Researcher: A phenylalanine set between two arginines marks this site on dephospho-CoA kinase from Xanthomonas euvesicatoria pv. vesicatoria.

The target sequence is: MSDFIVGLTGGIASGKSALAAEFEKLGIPVIDADVVARQVVEPGPILDAIAHRFGRAILLPDGMLDRQALRQIVFADPVQRKALEAITHPAIRAELRRAALAARGPYAIVAIPLLAEAGGRATYPWLDRILVVDIPAALQHARLMRRDGATPELANRMIAAQATRDQREAIADDIVSNDRTPEQLEQEARRLDVVYRVAASEH

The starting 75-residue minibinder is: MSEEKRERYRKLAEEFFSILEANGLPEIAEEIFREFYRSGLFPVLAGNIEDPEDELLVMLEVYLELLKKYRKRRQ

Predicted starting complex, target first:
């Protein structure tokens, strides 16, 4: 079992999930950071720590996180947001690494939408490669409007909130363009799969 | 996206832009959204999203909640 780990990222509407699905078809385990983030705050030690810091009023009667109550505490208060990040983010990162190393396959992919924004390899030093899915900003904008019904102004604001294309490319070891056909995305996944299997065997 | 979800999204987007115009400062909304988005707390705070098509709708709902709270603090 290989301990070779590829971080996968891309901007909103870039098609990161479509590329991840192509790797899954090839038998590669994909660990999704957003899924892990939701799991970490299920009843357990991390939720206990949140309740200790913010008060038990952030718990529902059944012991689950009252997300609306927690949002009311942290939304416009950077101090409270940082306190929550300090509890959740180390746990999320640790679970991402643990799940990737436990996964069965020649290598593993960890999908991290905010990898560039989080600090790239400095924050995730255990990543062996970083793969970025890239599209031109105009296509990203068009996909938000067509697929998701965003207004032009909302789509622009969502894109502007993210790391720039240059910032994502600066952390990349590999870049895949998702500006053409699904068949070309599949071909890129097959090519990179060979590259990563070789790298994993030499790791 | 279902027609019901598209209509709900349209109504939320209209409310969002109405609040921006009433305050006259779209930069404030962008700053709040950027800080929240970059925090990485969205999946922690938004809850389960069963249908991937709902992610943008849920983000807009959460963002509107933030914007309304920010607007109240400035008043």
């Amino acid at each position: 079992m290989s301990d070779f780990i590829v971080g996968l990222t891309g901007g909103i509407a870039s098609g990161k999930s479509a590329l991840a699905a192509e790797f899954e078809k090839l038998g590669i385990p994909v660990i999704d950071a957003d899924v892990v983030a939701r799991q970490v705050v299920e009843p357990g030690p991390i939720l206990d720590a949140i309740a200790h810091r913010f008060g038990r009023a952030i718990l529902l009667p059944d012991g689950m996180l009252d997300r609306q109550a927690l949002r009311q505490i942290v939304f416009a208060d950077p101090v409270q947001r940082k306190a929550l990040e300090a509890i959740t983010h180390p746990a999320i990162r640790a679970e991402l690494r643990r799940a990737a190393l436990a996964a069965r396959g020649p290598y593993a992919i960890v999908a991290i939408p905010l990898l560039a924004e989080a600090g790239g390899r400095a924050t995730y030093p255990w990543l062996d490669r970083i793969l970025v899915v890239d599209i031109p900003a105009a296509l990203q904008h068009a996909r938000l409007m067509r697929r998701d019904g965003a207004t032009p102004e909302l789509a622009n604001r969502m894109i502007a909130a993210q790391a720039t294309r240059d910032q994502r490319e600066a952390i990349a070891d590999d870049i895949v363009s998702n500006d053409r056909t699904p068949e070309q995305l599949e071909q890129e996944a097959r090519r990179l799969d060979v590259v990563y299997r070789v790298a994993a065997s030499e790791h | 996206m279902s027609e019901e979800k598209r209509e709900r999204y349209r109504k939320l987007a209209e409310e969002f832009f109405s609040i921006l115009e009433a305050n006259g400062l779209p930069e404030i909304a962008e700053e709040i959204f950027r800080e929240f988005y970059r925090s990485g707390l969205f999946p922690v705070l938004a809850g389960n999203i069963e249908d991937p098509e709902d992610e943008l709708l849920v983000m807009l709902e959460v963002y509107l909640e933030l914007l309304k709270k920010y607007r109240k603090r400035r008043q």

Modeller: All structures and effects on binding here are computed predictions, not measurements. Each round is compared with the baseline, the best design so far.

Researcher: Give a verdict on the binder substitutions Y37->M, G40->M and L45->V: tighter, looser or the same?

Modeller: Predicted far looser. Binder Y37 rests against target L114 and Q162, and L45, in helix 3, against target L70, R71 and V74. The variant has no reliable pose. Valine may underfill that patch, or methionine crowd the glycine's loop, but the effects are inseparable.

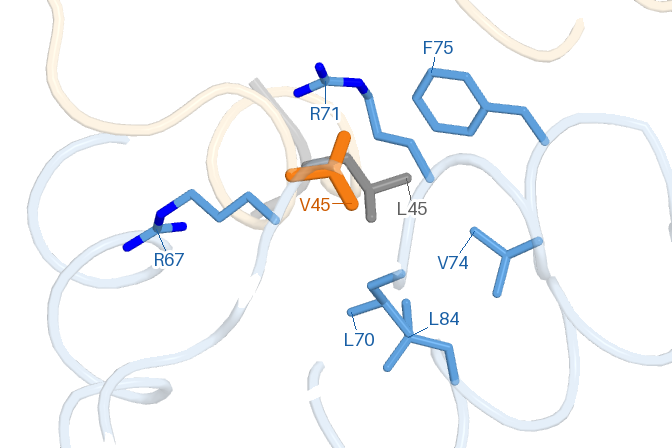
L45->V beside target L70, R71 and V74, with the old side chain gray, the new orange and target residues blue. Dashes in these pictures mark polar contacts in a single prediction; some don't hold up in repeat predictions, and the text doesn't count them.

Researcher: Do Y9->F and L66->V make the association less stable?

Modeller: No, predicted stability is about the same, so the baseline stays. Binder position 9 still meets target G149, A150 and L154, and 66 still reaches target F75, suggesting the hydroxyl and longer side chain are dispensable.

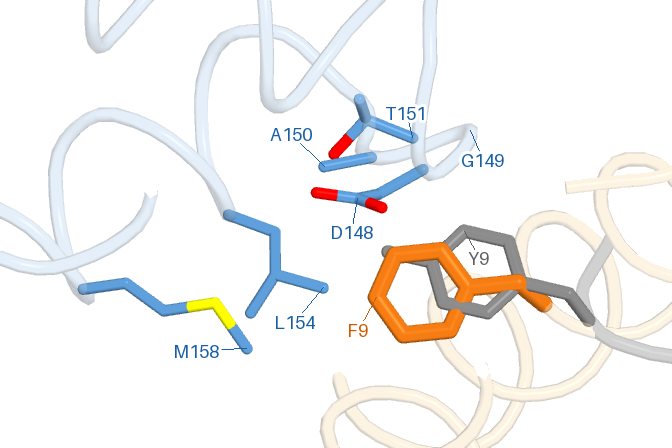
Y9->F beside target G149, A150 and L154.

Researcher: With N48->D, is binding tightened or loosened?

Modeller: Slightly loosened, by the look of the prediction, so it is dropped. Either loop residue only grazes target R38, and the acid forms no salt bridge. Elsewhere, binder M1 and Y9 lose contacts while others appear.

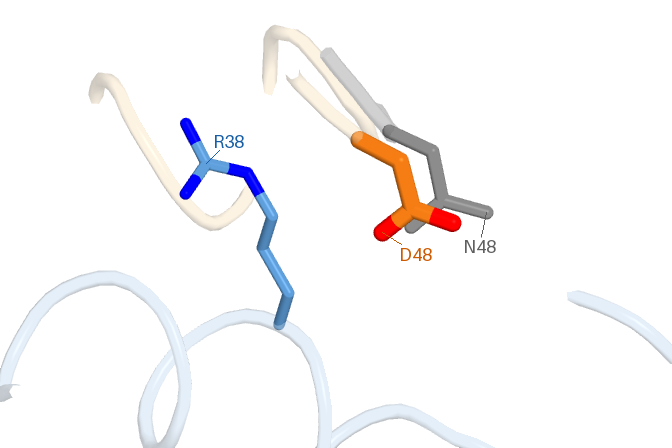
N48->D near target R38.

Researcher: After R34->I, N48->D and P52->K, does it bind more or less avidly?

Modeller: Far more avidly, as modelled, and all three enter the baseline. Binder I34 keeps the contact with target A161, and D48 still grazes target R38. In the loop, K52 forms a salt bridge with target D34, where proline had no steady contact. The pose shifts, bringing binder L12, E15 and F16 onto target R71. Since N48->D alone was slightly unfavorable, the gain probably involves one or both of its companions.

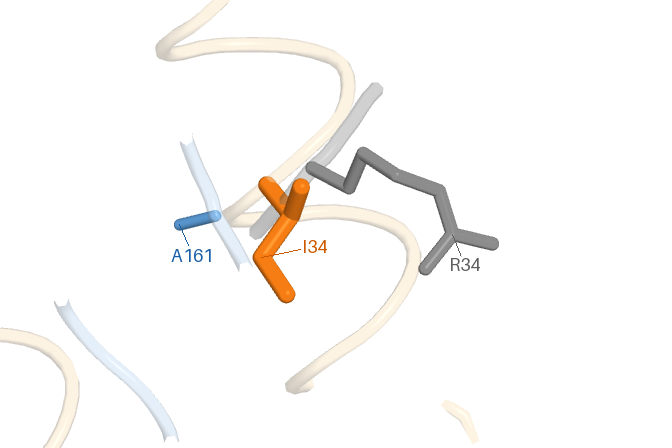
R34->I beside target A161.

Researcher: Your verdict on I34->E with L45->E?

Modeller: Computed far looser, and discarded. Binder I34 had covered target A161, and L45 target L70, R71 and L84. No dependable pose remains. Burying acids against these largely nonpolar surfaces is probably costly.

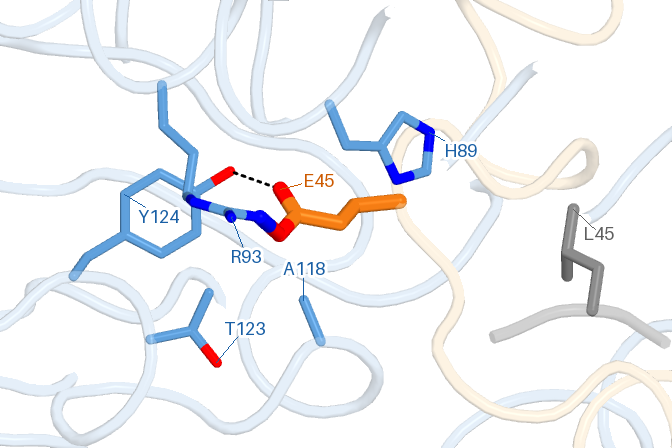
L45->E, with the old binder laid onto the new pose, near target H89, R93 and Y124.

Researcher: Do L41->Y and L45->Q destabilize the association?

Modeller: Yes, it is predicted far less stable, so both leucines stay. Binder L41 lies against target R81, L84, E85 and H89, sharing target L84 with binder L45. The variant cannot be placed with confidence; added bulk, added polarity or both may spoil helix 3's fit.

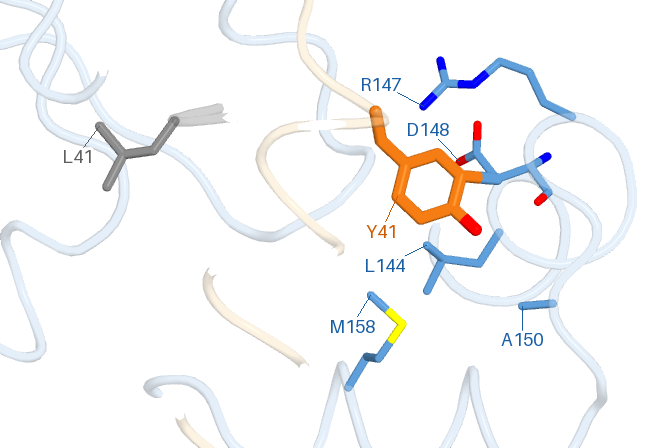
L41->Y, with the old binder laid onto the new pose, near target R147, D148 and M158.

Researcher: Does L64->D tighten or loosen binding?

Modeller: It tightens predicted binding and joins the baseline. The helix 4 leucine leaned on target R157, whereas aspartate forms a salt bridge with it. That charge pairing apparently outweighs lost packing elsewhere, including binder Y37 against target L114.

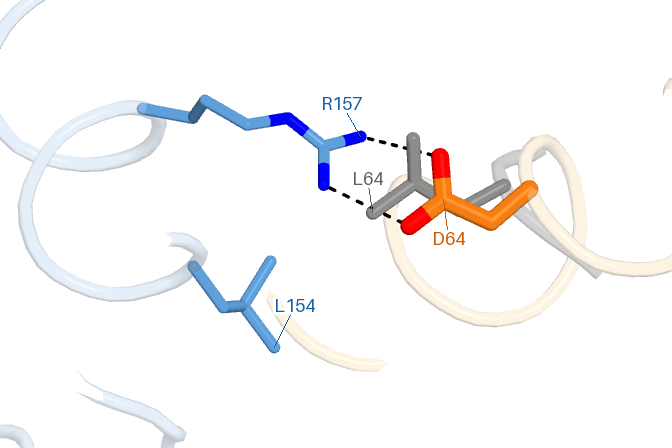
L64->D beside target L154 and R157.

Researcher: After G40->E, V44->M and A46->E, is binding more or less avid?

Modeller: Far less avid in the prediction, so none is kept. Binder V44 touched target A37 and V41, its backbone hydrogen-bonding to target R67, while G40 and A46 only brushed the surface. Larger side chains may not fit, though without a trustworthy pose the cause is uncertain.

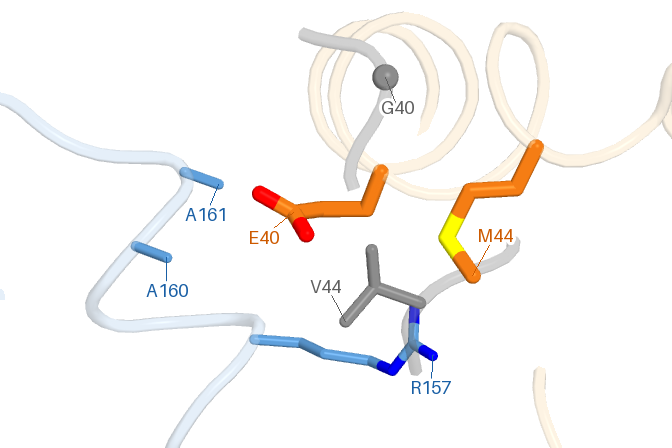
V44->M and G40->E, with the old binder laid onto the new pose, near target R157, A160 and A161.

Researcher: F36->Y with L57->M: tighter, looser or the same?

Modeller: About the same, as computed, and the baseline holds. Either ring at binder position 36 meets target F75. Methionine keeps leucine's contacts with target A150, L154 and M158 and adds D148, so both substitutions seem to preserve the packing.

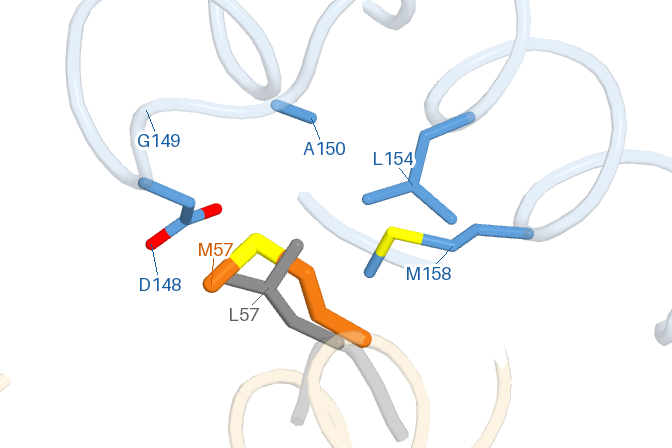
L57->M beside target D148, A150, L154 and M158.

Researcher: Do K5->T and S39->A make the association less stable?

Modeller: No, it is predicted slightly more stable, and both carry forward. Binder position 5 has no steady target contact either way. Alanine, in helix 2, retains the backbone hydrogen bond to target H89 and adds packing against target E85. That and its helix preference may help, though neither substitution is isolated.

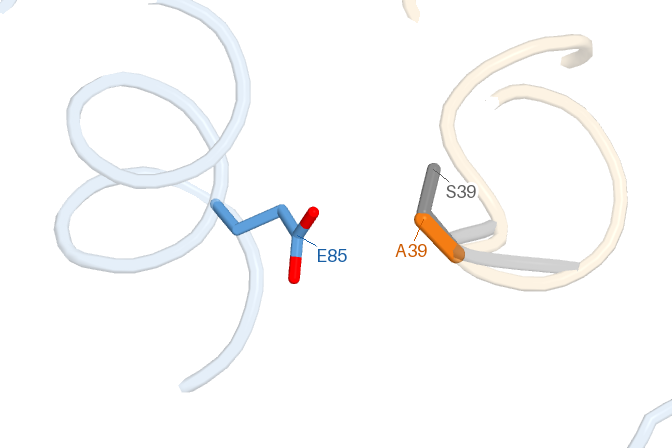
S39->A beside target E85.

Researcher: With F16->I, R38->M and V44->F, is binding tightened or loosened?

Modeller: Greatly loosened, as modelled, so the baseline stands. Binder I16 still meets target R71 and F75, and F44 gains packing on target V41 and T88 but loses the backbone bond to R67. Binder M38 touches target E117, A161 and Q162 without arginine's hydrogen bonds to the latter two backbones. Extra packing may be a poor exchange for those bonds.

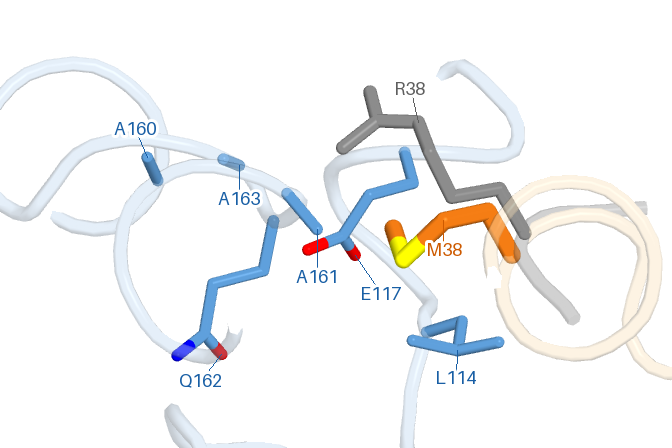
R38->M beside target E117, A161 and Q162.

Researcher: After L41->S, L57->M and D64->I, does it bind more or less avidly?

Modeller: Less avidly, the prediction suggests, and they are dropped. Binder S41 gives up leucine's packing on target R81, L84 and E85, and I64 touches target R157 without a salt bridge. Binder M57 still covers target L154 and M158 and seemed tolerated earlier, so the other two are likelier causes.

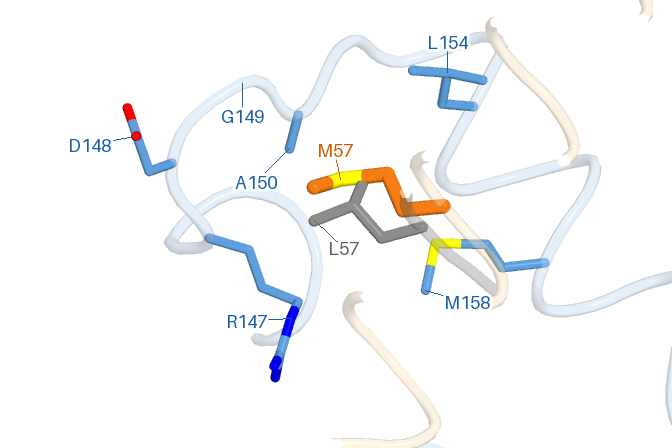
L57->M beside target R147, A150, L154 and M158.

Researcher: What is the verdict on D51->R with L57->I?

Modeller: Predicted about the same, so neither is adopted. Binder D51 sits near the like charges of target D32 and D34, and arginine instead bridges to the latter. Isoleucine keeps leucine's partners. The contacts don't explain why better charge matching brings no gain.

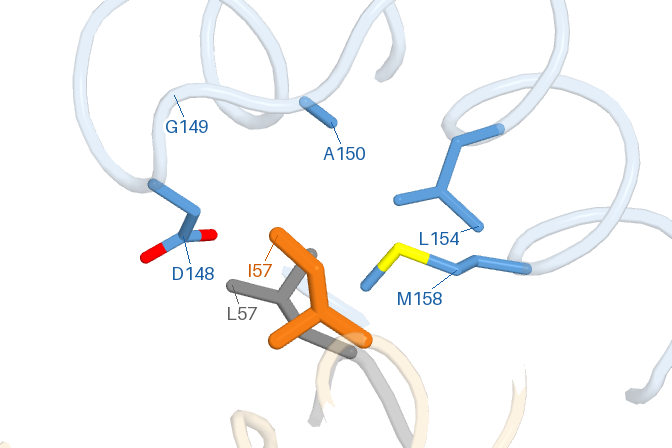
L57->I beside target D148, A150, L154 and M158.

Researcher: Do F36->Q, A39->S and P43->I destabilize the association?

Modeller: No, computed stability is about the same, and the baseline stays. Binder Q36 trades ring packing on target F75 for a hydrogen bond to its backbone, S39 bonds to target E85, and I43 keeps target D34 but loses A37. New polar bonds may offset lost packing.

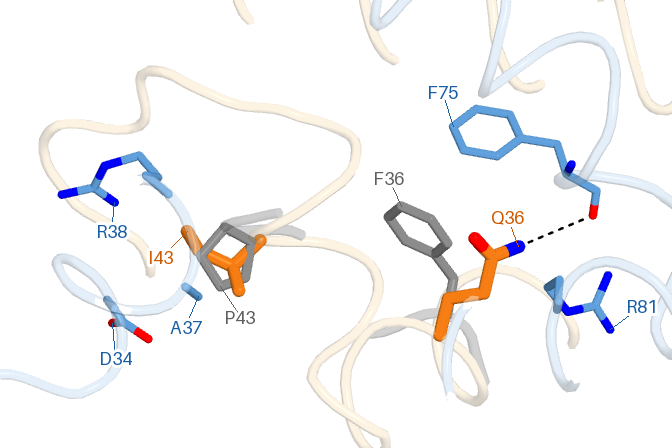
P43->I and F36->Q beside target D34, A37, F75 and R81.

Researcher: With E55->Q, is binding tightened or loosened?

Modeller: Seemingly neither, by the prediction, so it is not kept. Neither side chain at this helix 4 position steadily touches the target, which may be why its charge matters little.

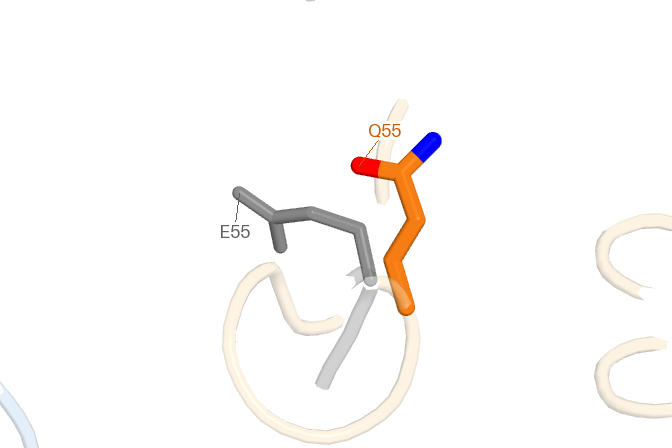
E55->Q, with no target residue close enough to draw.

Researcher: Which design comes out best?

Modeller: The one carrying K5->T, R34->I, S39->A, N48->D, P52->K and L64->D, predicted to bind far better than the start, with a confidently modelled interface.

Its sequence is: MSEETRERYRKLAEEFFSILEANGLPEIAEEIFIEFYRAGLFPVLAGDIEDKEDELLVMLEVYDELLKKYRKRRQ

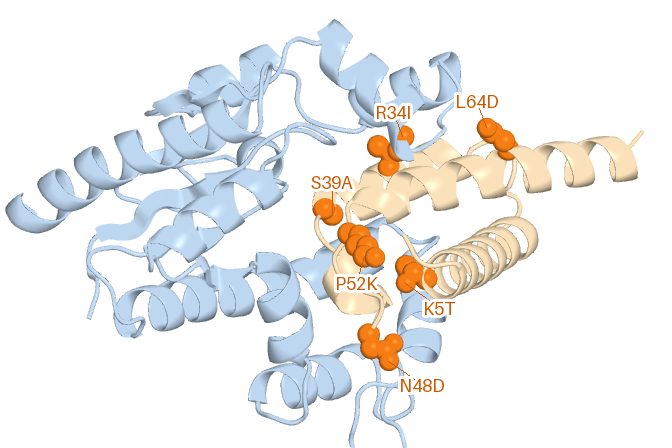
The final complex, with the target pale blue, the binder pale orange and side chains differing from the start as orange spheres.

Researcher: What does this target want from a binder?

Modeller: The predictions favor leucines at binder positions 41 and 45 against the patch around target L84, and nonpolar residues such as binder F16, I19 and L20 around target F75. At binder 57, leucine, methionine or isoleucine all appear to suit target L154 and M158.

They also favor acids facing the target's arginines. Binder D64 with target R157 is the clearest case, while binder E15 and E35 pair with target R71 and R81. Binder I34, A39 and K52, and the hydrogen bonds from R38, have support only from grouped substitutions.

They disfavor combinations that shorten binder L45 or make it polar, put serine or tyrosine at 41, or enlarge G40 or V44.